# Reshaping a nanobody against a bacterial TIR domain

A helical tryptophan, flanked by leucine, alanine and methionine side chains, marks the site considered here on a bacterial TIR domain-containing protein. The binder is a nanobody, numbered sequentially along its chain rather than by an antibody scheme. All structures and effects on binding are computed, not measured.

Target sequence: MARAQVFISYSGHDAFEANLLQYAIETMLAAEGVTAWAYQRDQARSEKDIAAALKQNVRESIATIFLVSPATLEGGAAQWMELAYADAFEVKTFILLHHLEYRELRAREHGVPPLLIASQCNAALEWKNIVGDIRSLVRGVHHP

Starting nanobody: EVQLVESGGGLVQAGGSLRLSCVASGITISDDLMAWYRQPPGNERDWVATIVDDKTRYADSVKGRFTVSRDNAKNTLYLQMNSLEPEDTATYYCWDWNYAIWGQGTLVTVSS

Predicted structure:
Amino acid sequence: MARAQVFISYSGHDAFEANLLQYAIETMLAAEGVTAWAYQRDQARSEKDIAAALKQNVRESIATIFLVSPATLEGGAAQWMELAYADAFEVKTFILLHHLEYRELRAREHGVPPLLIASQCNAALEWKNIVGDIRSLVRGVHHP
Amino acid sequence: EVQLVESGGGLVQAGGSLRLSCVASGITISDDLMAWYRQPPGNERDWVATIVDDKTRYADSVKGRFTVSRDNAKNTLYLQMNSLEPEDTATYYCWDWNYAIWGQGTLVTVSS
């Protein structure tokens, strides 16, 4: 059985936002059996190799949602690592901007990964478009 | 001005009921992804419930006792709290994803 997990990458300063998104994804995609993985809720406190666990969770996911905010731009080293894992493993990545306009992201393009700048970004109001795309991914994998 | 205002909190005996309201102004909340969170004294905010469109989800600790609803005509989100327990004592906040705003909270105190 293919695992229908969505990985949520976020800055620690955005934990409330990520938590809400996590529950929203699981609510809207319950019929498709989708779970959302987010560090604060799901990372075992007993885990001794956090980096390996994060890498594995990205690898096992059908998609990653990369939540980008001003906090990401100021100190998102962990998020950049997770973006790199998703790219290397060819895991579908969705960019969701929160408290941040695309033009602000473009203004910082030398300070952020080119992959992020080149990606189609979704505004916060458009988060349901990501849900629809994930639904299609899950159905396409399981019901071609 | 865009704001959310929670109300309906107060002191209630264990086993009692309260209905909280979250009135939005300056925005329209119909179909928005919204949630109720609560912050017990001296603790972090905990997720209570989520509503998106006509779908709801609840924390295990409140499932079967709390109900979220939305009245689009009044631009108001509700939290009906039944069978209240002392552990439900907290400041309750509503949150709207689309505008990334909190209300200022309403205190619920449940006495044993």

Each variant is made from, and compared with, the baseline: the best design so far.

## 1. L33W+D53Y+R57Y+W97L

Does L33W+D53Y+R57Y+W97L compromise recognition of the target?

Prediction: Yes, severely. In the baseline, the binder's Leu33 and Trp97 cover a hydrophobic patch around target Leu20 and Trp127, while its Asp53 and Arg57 form salt bridges with target Lys128 and Glu26. The variant alters all of these and has no reliable modelled pose, so no single substitution can be blamed.

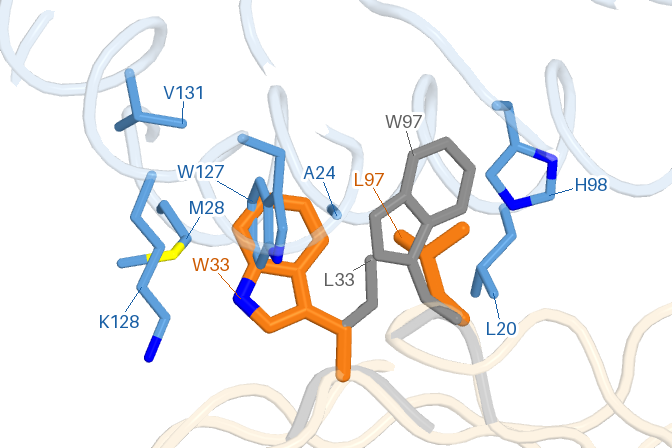
W97L and L33W overlaid on the baseline pose, with old side chains gray, new ones orange, and target residues including Leu20, Ala24 and Trp127 blue. Each close-up shows one of several predicted models, with close polar atoms joined by dashes; the text follows the consensus of the predictions, so the two can differ.

## 2. L33P+W97F+N98Q+A100G

In the model, does L33P+W97F+N98Q+A100G tighten or loosen the complex?

Prediction: It loosens it greatly. Besides Leu33 and Trp97, the binder gives up Asn98 and Ala100, which rest on target Leu125 and His99. Proline may distort CDR1, but CDR3 changes too, and the placement is too uncertain to separate the effects.

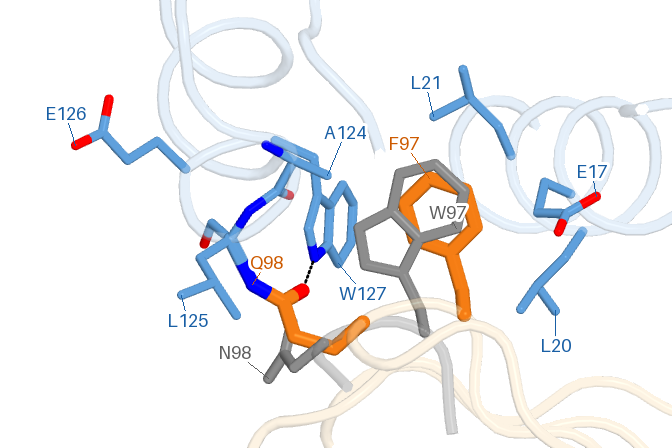
W97F and N98Q near target Glu17, Leu20, Leu125 and Trp127.

## 3. D31F+T50I+W95Y+W97R

Would D31F+T50I+W95Y+W97R make the nanobody bind any differently?

Prediction: Yes, it is expected to bind far more weakly. Binder Asp31 only grazes target Lys128, but the binder's Thr50, Trp95 and Trp97 all meet target Leu20. A charged arginine plausibly suits this leucine-rich surface poorly, though no dependable pose supports that inference.

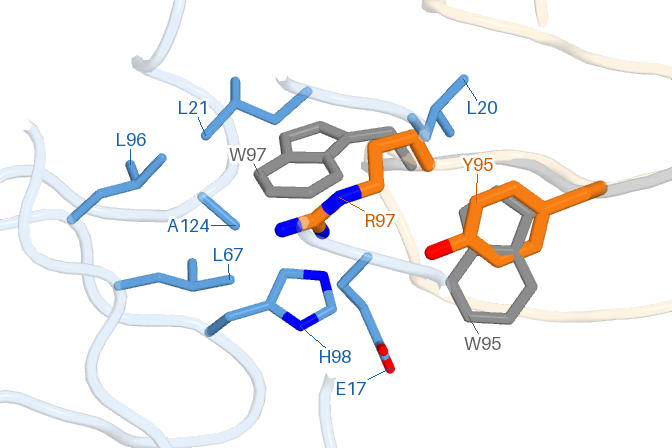
W97R and W95Y overlaid on the baseline pose beside target Glu17, Leu20 and Leu21.

## 4. D53Q

Does D53Q impair recognition of the target?

Prediction: No, modelled recognition is about the same. Binder Asp53 in CDR2 pairs with target Lys128, whereas neutral glutamine only brushes that lysine and target Met28. Binder Val52 gains contact with target Thr27. The salt bridge seems to contribute little, and the baseline stays.

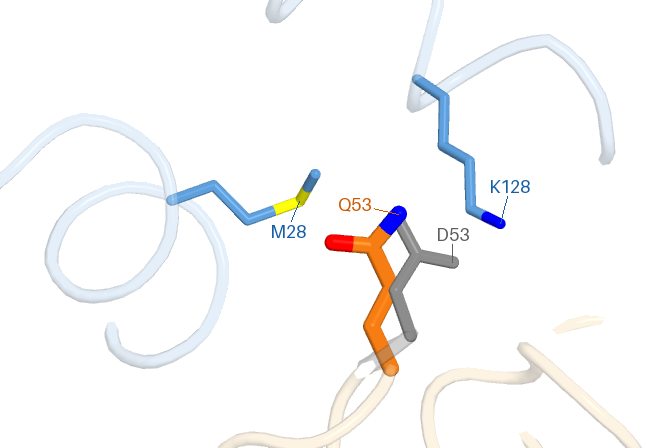
D53Q beside target Met28 and Lys128.

## 5. D53N

Does D53N tighten or loosen the computed complex?

Prediction: Neither; it is essentially unchanged. Asparagine keeps aspartate's size and replaces the salt bridge to target Lys128 with a hydrogen bond, and binder Val52 again reaches target Thr27. Charge appears dispensable here, but removing it brings no gain, so the binder keeps Asp53.

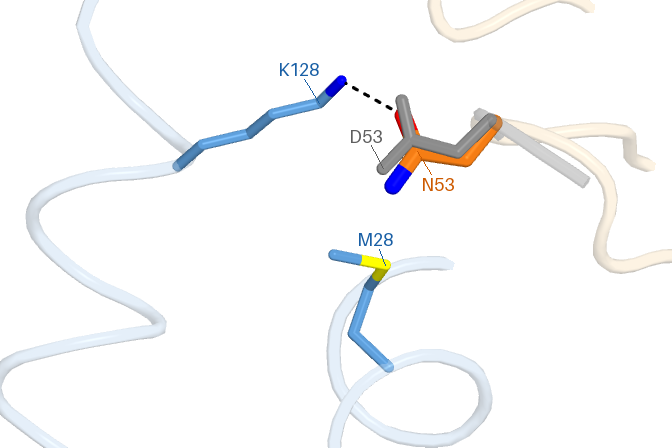
D53N with target Met28 and Lys128.

## 6. L33I+N98Y

Would L33I+N98Y change how the nanobody binds?

Prediction: Yes, computed binding is stronger. Binder Ile33 touches target Leu20, Ala24 and Trp127, just as leucine does. In CDR3, where Asn98 meets only target Leu125, Tyr98 lies against target Ala124 and Leu125 and makes backbone hydrogen bonds with target His98 and His99.

Binder Trp97 shifts its hydrogen bond from the backbone of target Ala124 to that of Glu17. The binder's Tyr37 loses its bond to target Phe16, and its Ala100 leaves target His99. Broader packing by tyrosine is a plausible source of the gain, but neither substitution is tested alone. Both enter the baseline.

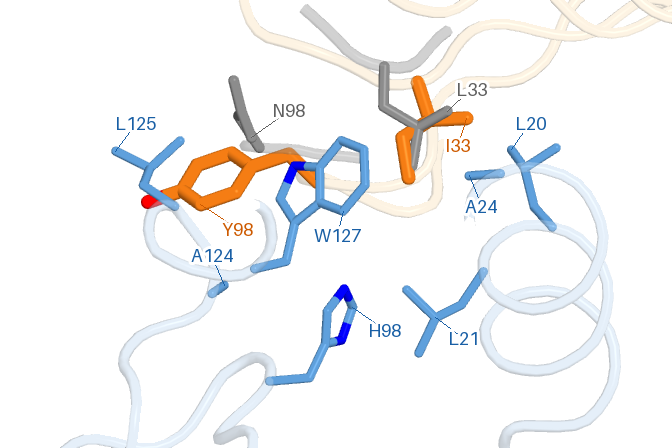
L33I and N98Y among target Leu20, His98, Ala124, Leu125 and Trp127.

## 7. D32Y

Does D32Y compromise recognition of the target?

Prediction: No, modelled recognition improves. Binder Asp32 in CDR1 has no steady partner, whereas tyrosine reaches target Leu125. A ring covering that leucine probably outweighs the contacts lost between binder Lys55 and target Thr27, and between binder Trp97 and target Trp127. D32Y is carried forward.

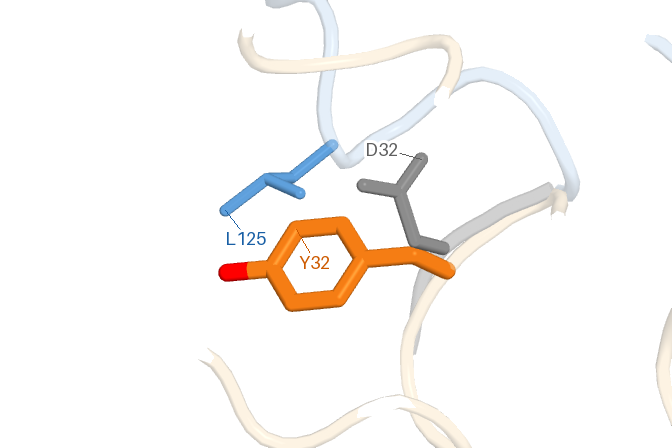
D32Y next to target Leu125.

## 8. A35V+W95K+W97I+Y99N

In the model, is the complex tighter or looser with A35V+W95K+W97I+Y99N?

Prediction: Much looser. The binder's Ala35, Trp95 and Trp97 gather around target Leu20, and its Tyr99 makes a backbone hydrogen bond with target His99. The variant cannot be placed with confidence. Losing both indole rings and bringing a charge toward the leucine may be responsible, but the causes are entangled.

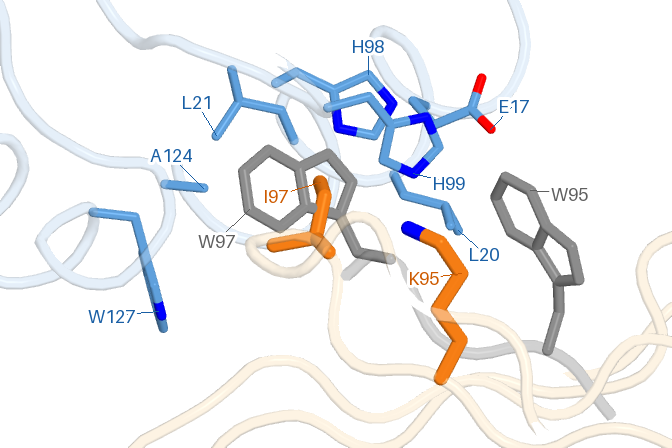
W97I and W95K near target Glu17, Leu20, Leu21 and His98.

## 9. R57K

Would R57K leave binding any different from the baseline's?

Prediction: Yes, it is expected to be weaker. Binder Arg57 in CDR2 lies against target Glu26 and forms a salt bridge with it, despite the like charge of target Arg41 nearby. Lysine settles on target Tyr23 instead. In this setting, arginine's longer, forked side chain seems better placed to reach the glutamate, and the baseline stands.

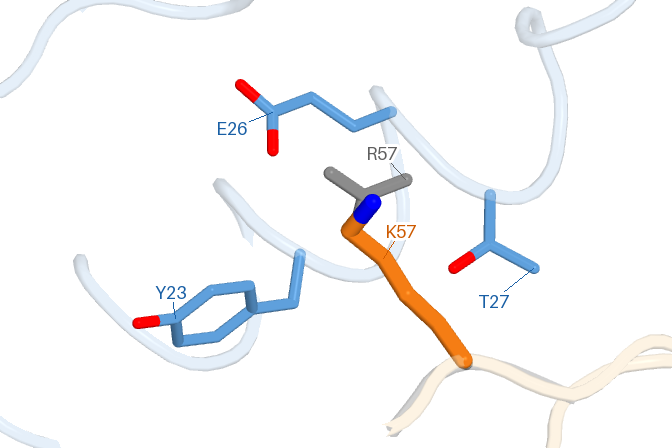
R57K beside target Tyr23, Glu26 and Thr27.

## 10. A35Q+D53E+Y98S+Y99P

Does A35Q+D53E+Y98S+Y99P impair recognition?

Prediction: Yes, predicted recognition is far poorer. In the baseline, binder Ala35 meets target Leu20, binder Asp53 meets target Met28 and Lys128, and both binder tyrosines make backbone hydrogen bonds with target His99. Proline cannot donate such a bond and glutamine may crowd the leucine, but without a trustworthy pose these remain conjectures.

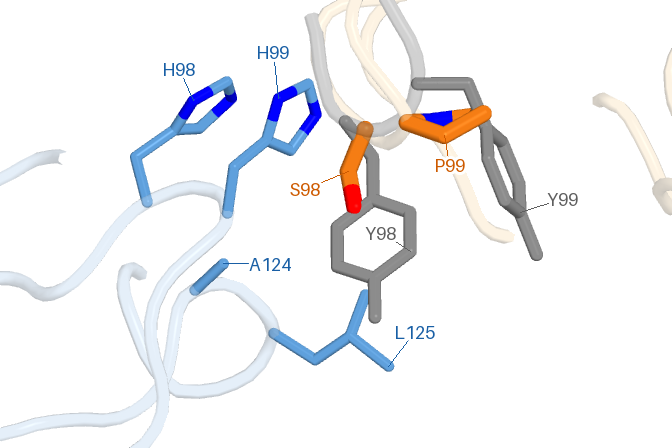
Y98S and Y99P overlaid on the baseline pose by target His98, His99, Ala124 and Leu125.

## 11. W97F

Does W97F tighten or loosen the modelled complex?

Prediction: It loosens it. Phenylalanine at this CDR3 position still touches target Glu17, Leu20, Leu21 and Leu96. It loses tryptophan's hydrogen bond to the Glu17 backbone and its contacts with target His98 and Ala124. The smaller ring, which has no NH donor, apparently fits this baseline less well, and the variant is set aside.

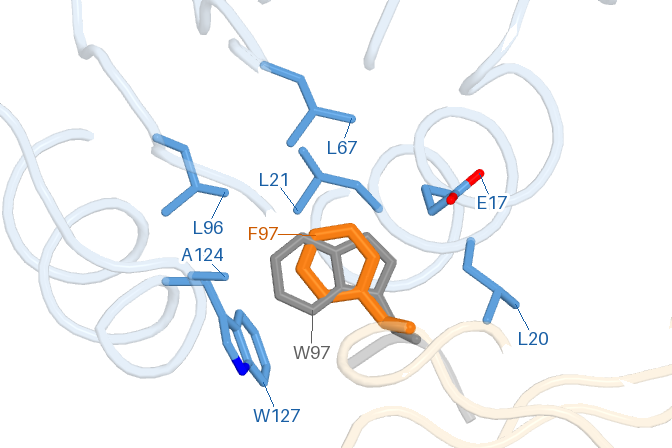
W97F among target Glu17, Leu20, Leu21 and Leu96.

## 12. W95S

Would W95S make the nanobody bind any differently?

Prediction: Yes, more weakly in the model. Binder Trp95 in CDR3 spans target Phe16, Glu17 and Leu20, while serine reaches only Phe16. The binder's Ile33 and Thr50 also lose target Leu20, although its Tyr37 gains that contact, and its Arg45 loses target Phe16. The large ring seems to organize the packing around it, so it stays.

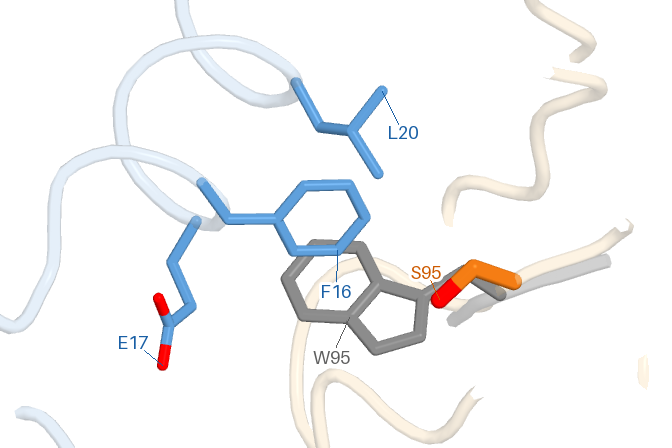
W95S facing target Phe16, Glu17 and Leu20.

## 13. R57K+W97F

Does R57K+W97F compromise recognition of the target?

Prediction: Yes, computed recognition falls sharply. Binder Lys57 touches target Tyr23 and Glu26 without a salt bridge. Binder Phe97 sits among the target's leucines, now including Leu67, without tryptophan's hydrogen bonds. Binder Tyr37 also loses a hydrogen bond to target Asn19. The two separate penalties appear to accumulate here.

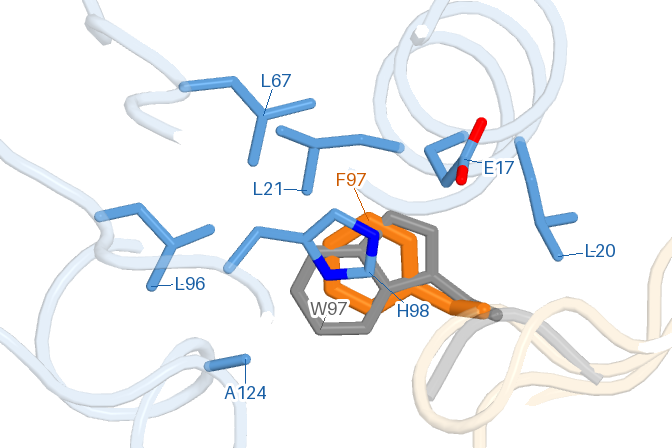
W97F with target Glu17, Leu20, Leu21, Leu67 and Leu96.

## 14. I33L+R57K+W97F+A100G

In the model, does I33L+R57K+W97F+A100G tighten or loosen the complex?

Prediction: It tightens it. Binder Leu33 keeps isoleucine's partners, and binder Lys57 lies along target Tyr23, Glu26 and Thr27. Binder Phe97 now rests only on target Glu17 and Ala124, while binder Gly100 gives up alanine's contact with that glutamate. Elsewhere, binder Val52 trades target Thr27 for Ala24, and binder Tyr98 trades packing against target Ala124 for His99.

Only I33L+A100G separates this from variant 13, so that pair reverses the outcome, though neither member can be credited alone. Glycine may let CDR3 settle differently, but the contacts do not explain the gain. All four substitutions enter the baseline.

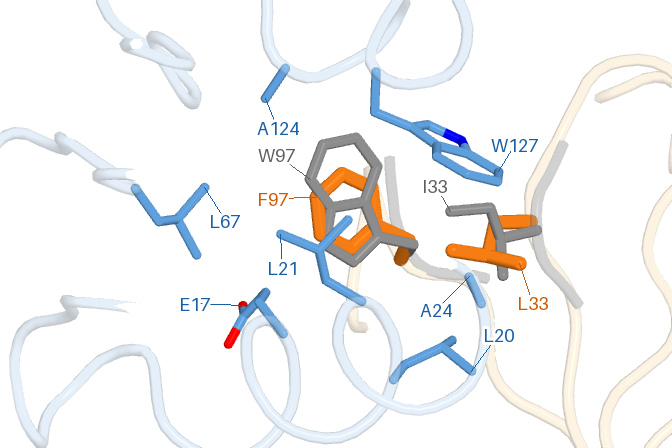
W97F and I33L near target Glu17, Leu20, Ala24, Ala124 and Trp127.

## 15. Y32S+L33T+A35G+D53N

Would Y32S+L33T+A35G+D53N alter binding?

Prediction: Yes, it is expected to be much weaker. The binder's Tyr32, Leu33 and Ala35 all shrink, withdrawing nonpolar surface that covers target Leu125, Trp127 and Leu20, and no convincing pose emerges. Since D53N alone is neutral in an earlier baseline, the CDR1 substitutions are the likelier cause.

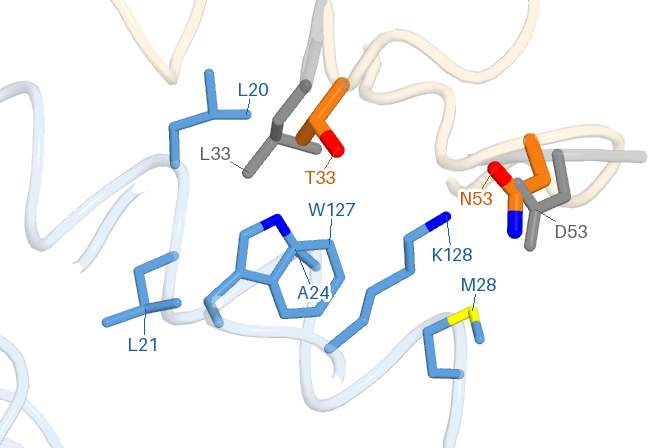
L33T and D53N overlaid on the baseline pose near target Leu20, Ala24, Trp127 and Lys128.

## 16. L33F

Does L33F impair recognition of the target?

Prediction: Yes, drastically in the model. Binder Leu33 fits against target Leu20, Ala24 and Trp127, and with phenylalanine the nanobody has no reliable placement. Both side chains are hydrophobic, so shape is the probable explanation: a space that accepts leucine or isoleucine may not admit a rigid ring. The baseline stands.

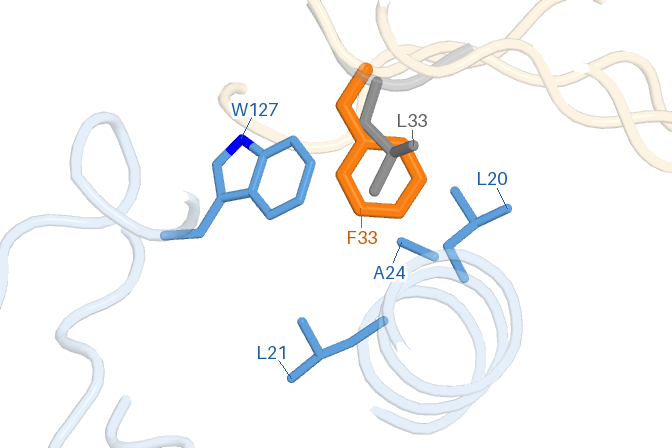
L33F among target Leu20, Leu21, Ala24 and Trp127.

## The resulting design

Variant 14 is the best overall, with a confidently modelled interface and far better predicted binding than the start. It carries D32Y+R57K+W97F+N98Y+A100G, position 33 having returned to leucine.

Final nanobody: EVQLVESGGGLVQAGGSLRLSCVASGITISDYLMAWYRQPPGNERDWVATIVDDKTKYADSVKGRFTVSRDNAKNTLYLQMNSLEPEDTATYYCWDFYYGIWGQGTLVTVSS

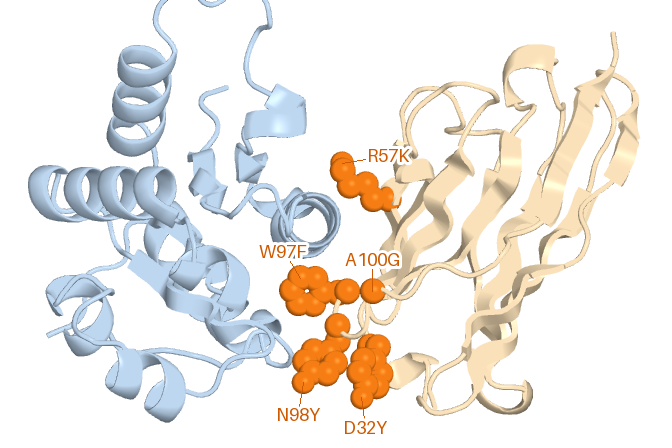
The whole final complex, with the target pale blue, the binder pale orange and the side chains that differ from the start as orange spheres.

## What this target wants

The predictions favor closely fitted hydrophobic cover over target Phe16, Leu20, Ala24 and Trp127. On the binder, that means leucine or isoleucine at 33 and a large ring, tryptophan, at 95. Binder Ala35, Thr50 and Val52 complete the patch, while framework Tyr37, Arg45 and Trp102 surround target Phe16, though none of these is tested alone.

They also favor tyrosine at binder position 32, against target Leu125. Tyrosine at 98 meets the same leucine and makes a backbone hydrogen bond with target His99, but its benefit is seen only in combination. Binder position 53 accepts aspartate, asparagine or glutamine about equally.

Binder positions 57 and 97 depend on context. Arginine and tryptophan are preferred alongside Ile33 and Ala100, yet lysine and phenylalanine serve in the best design alongside Leu33 and Gly100. A substitution that loses alone can therefore belong to a winning set.

The predictions argue against an aromatic ring at binder position 33, a small polar residue at 95, and stripping several hydrophobic contacts from CDR1 or CDR3 at once.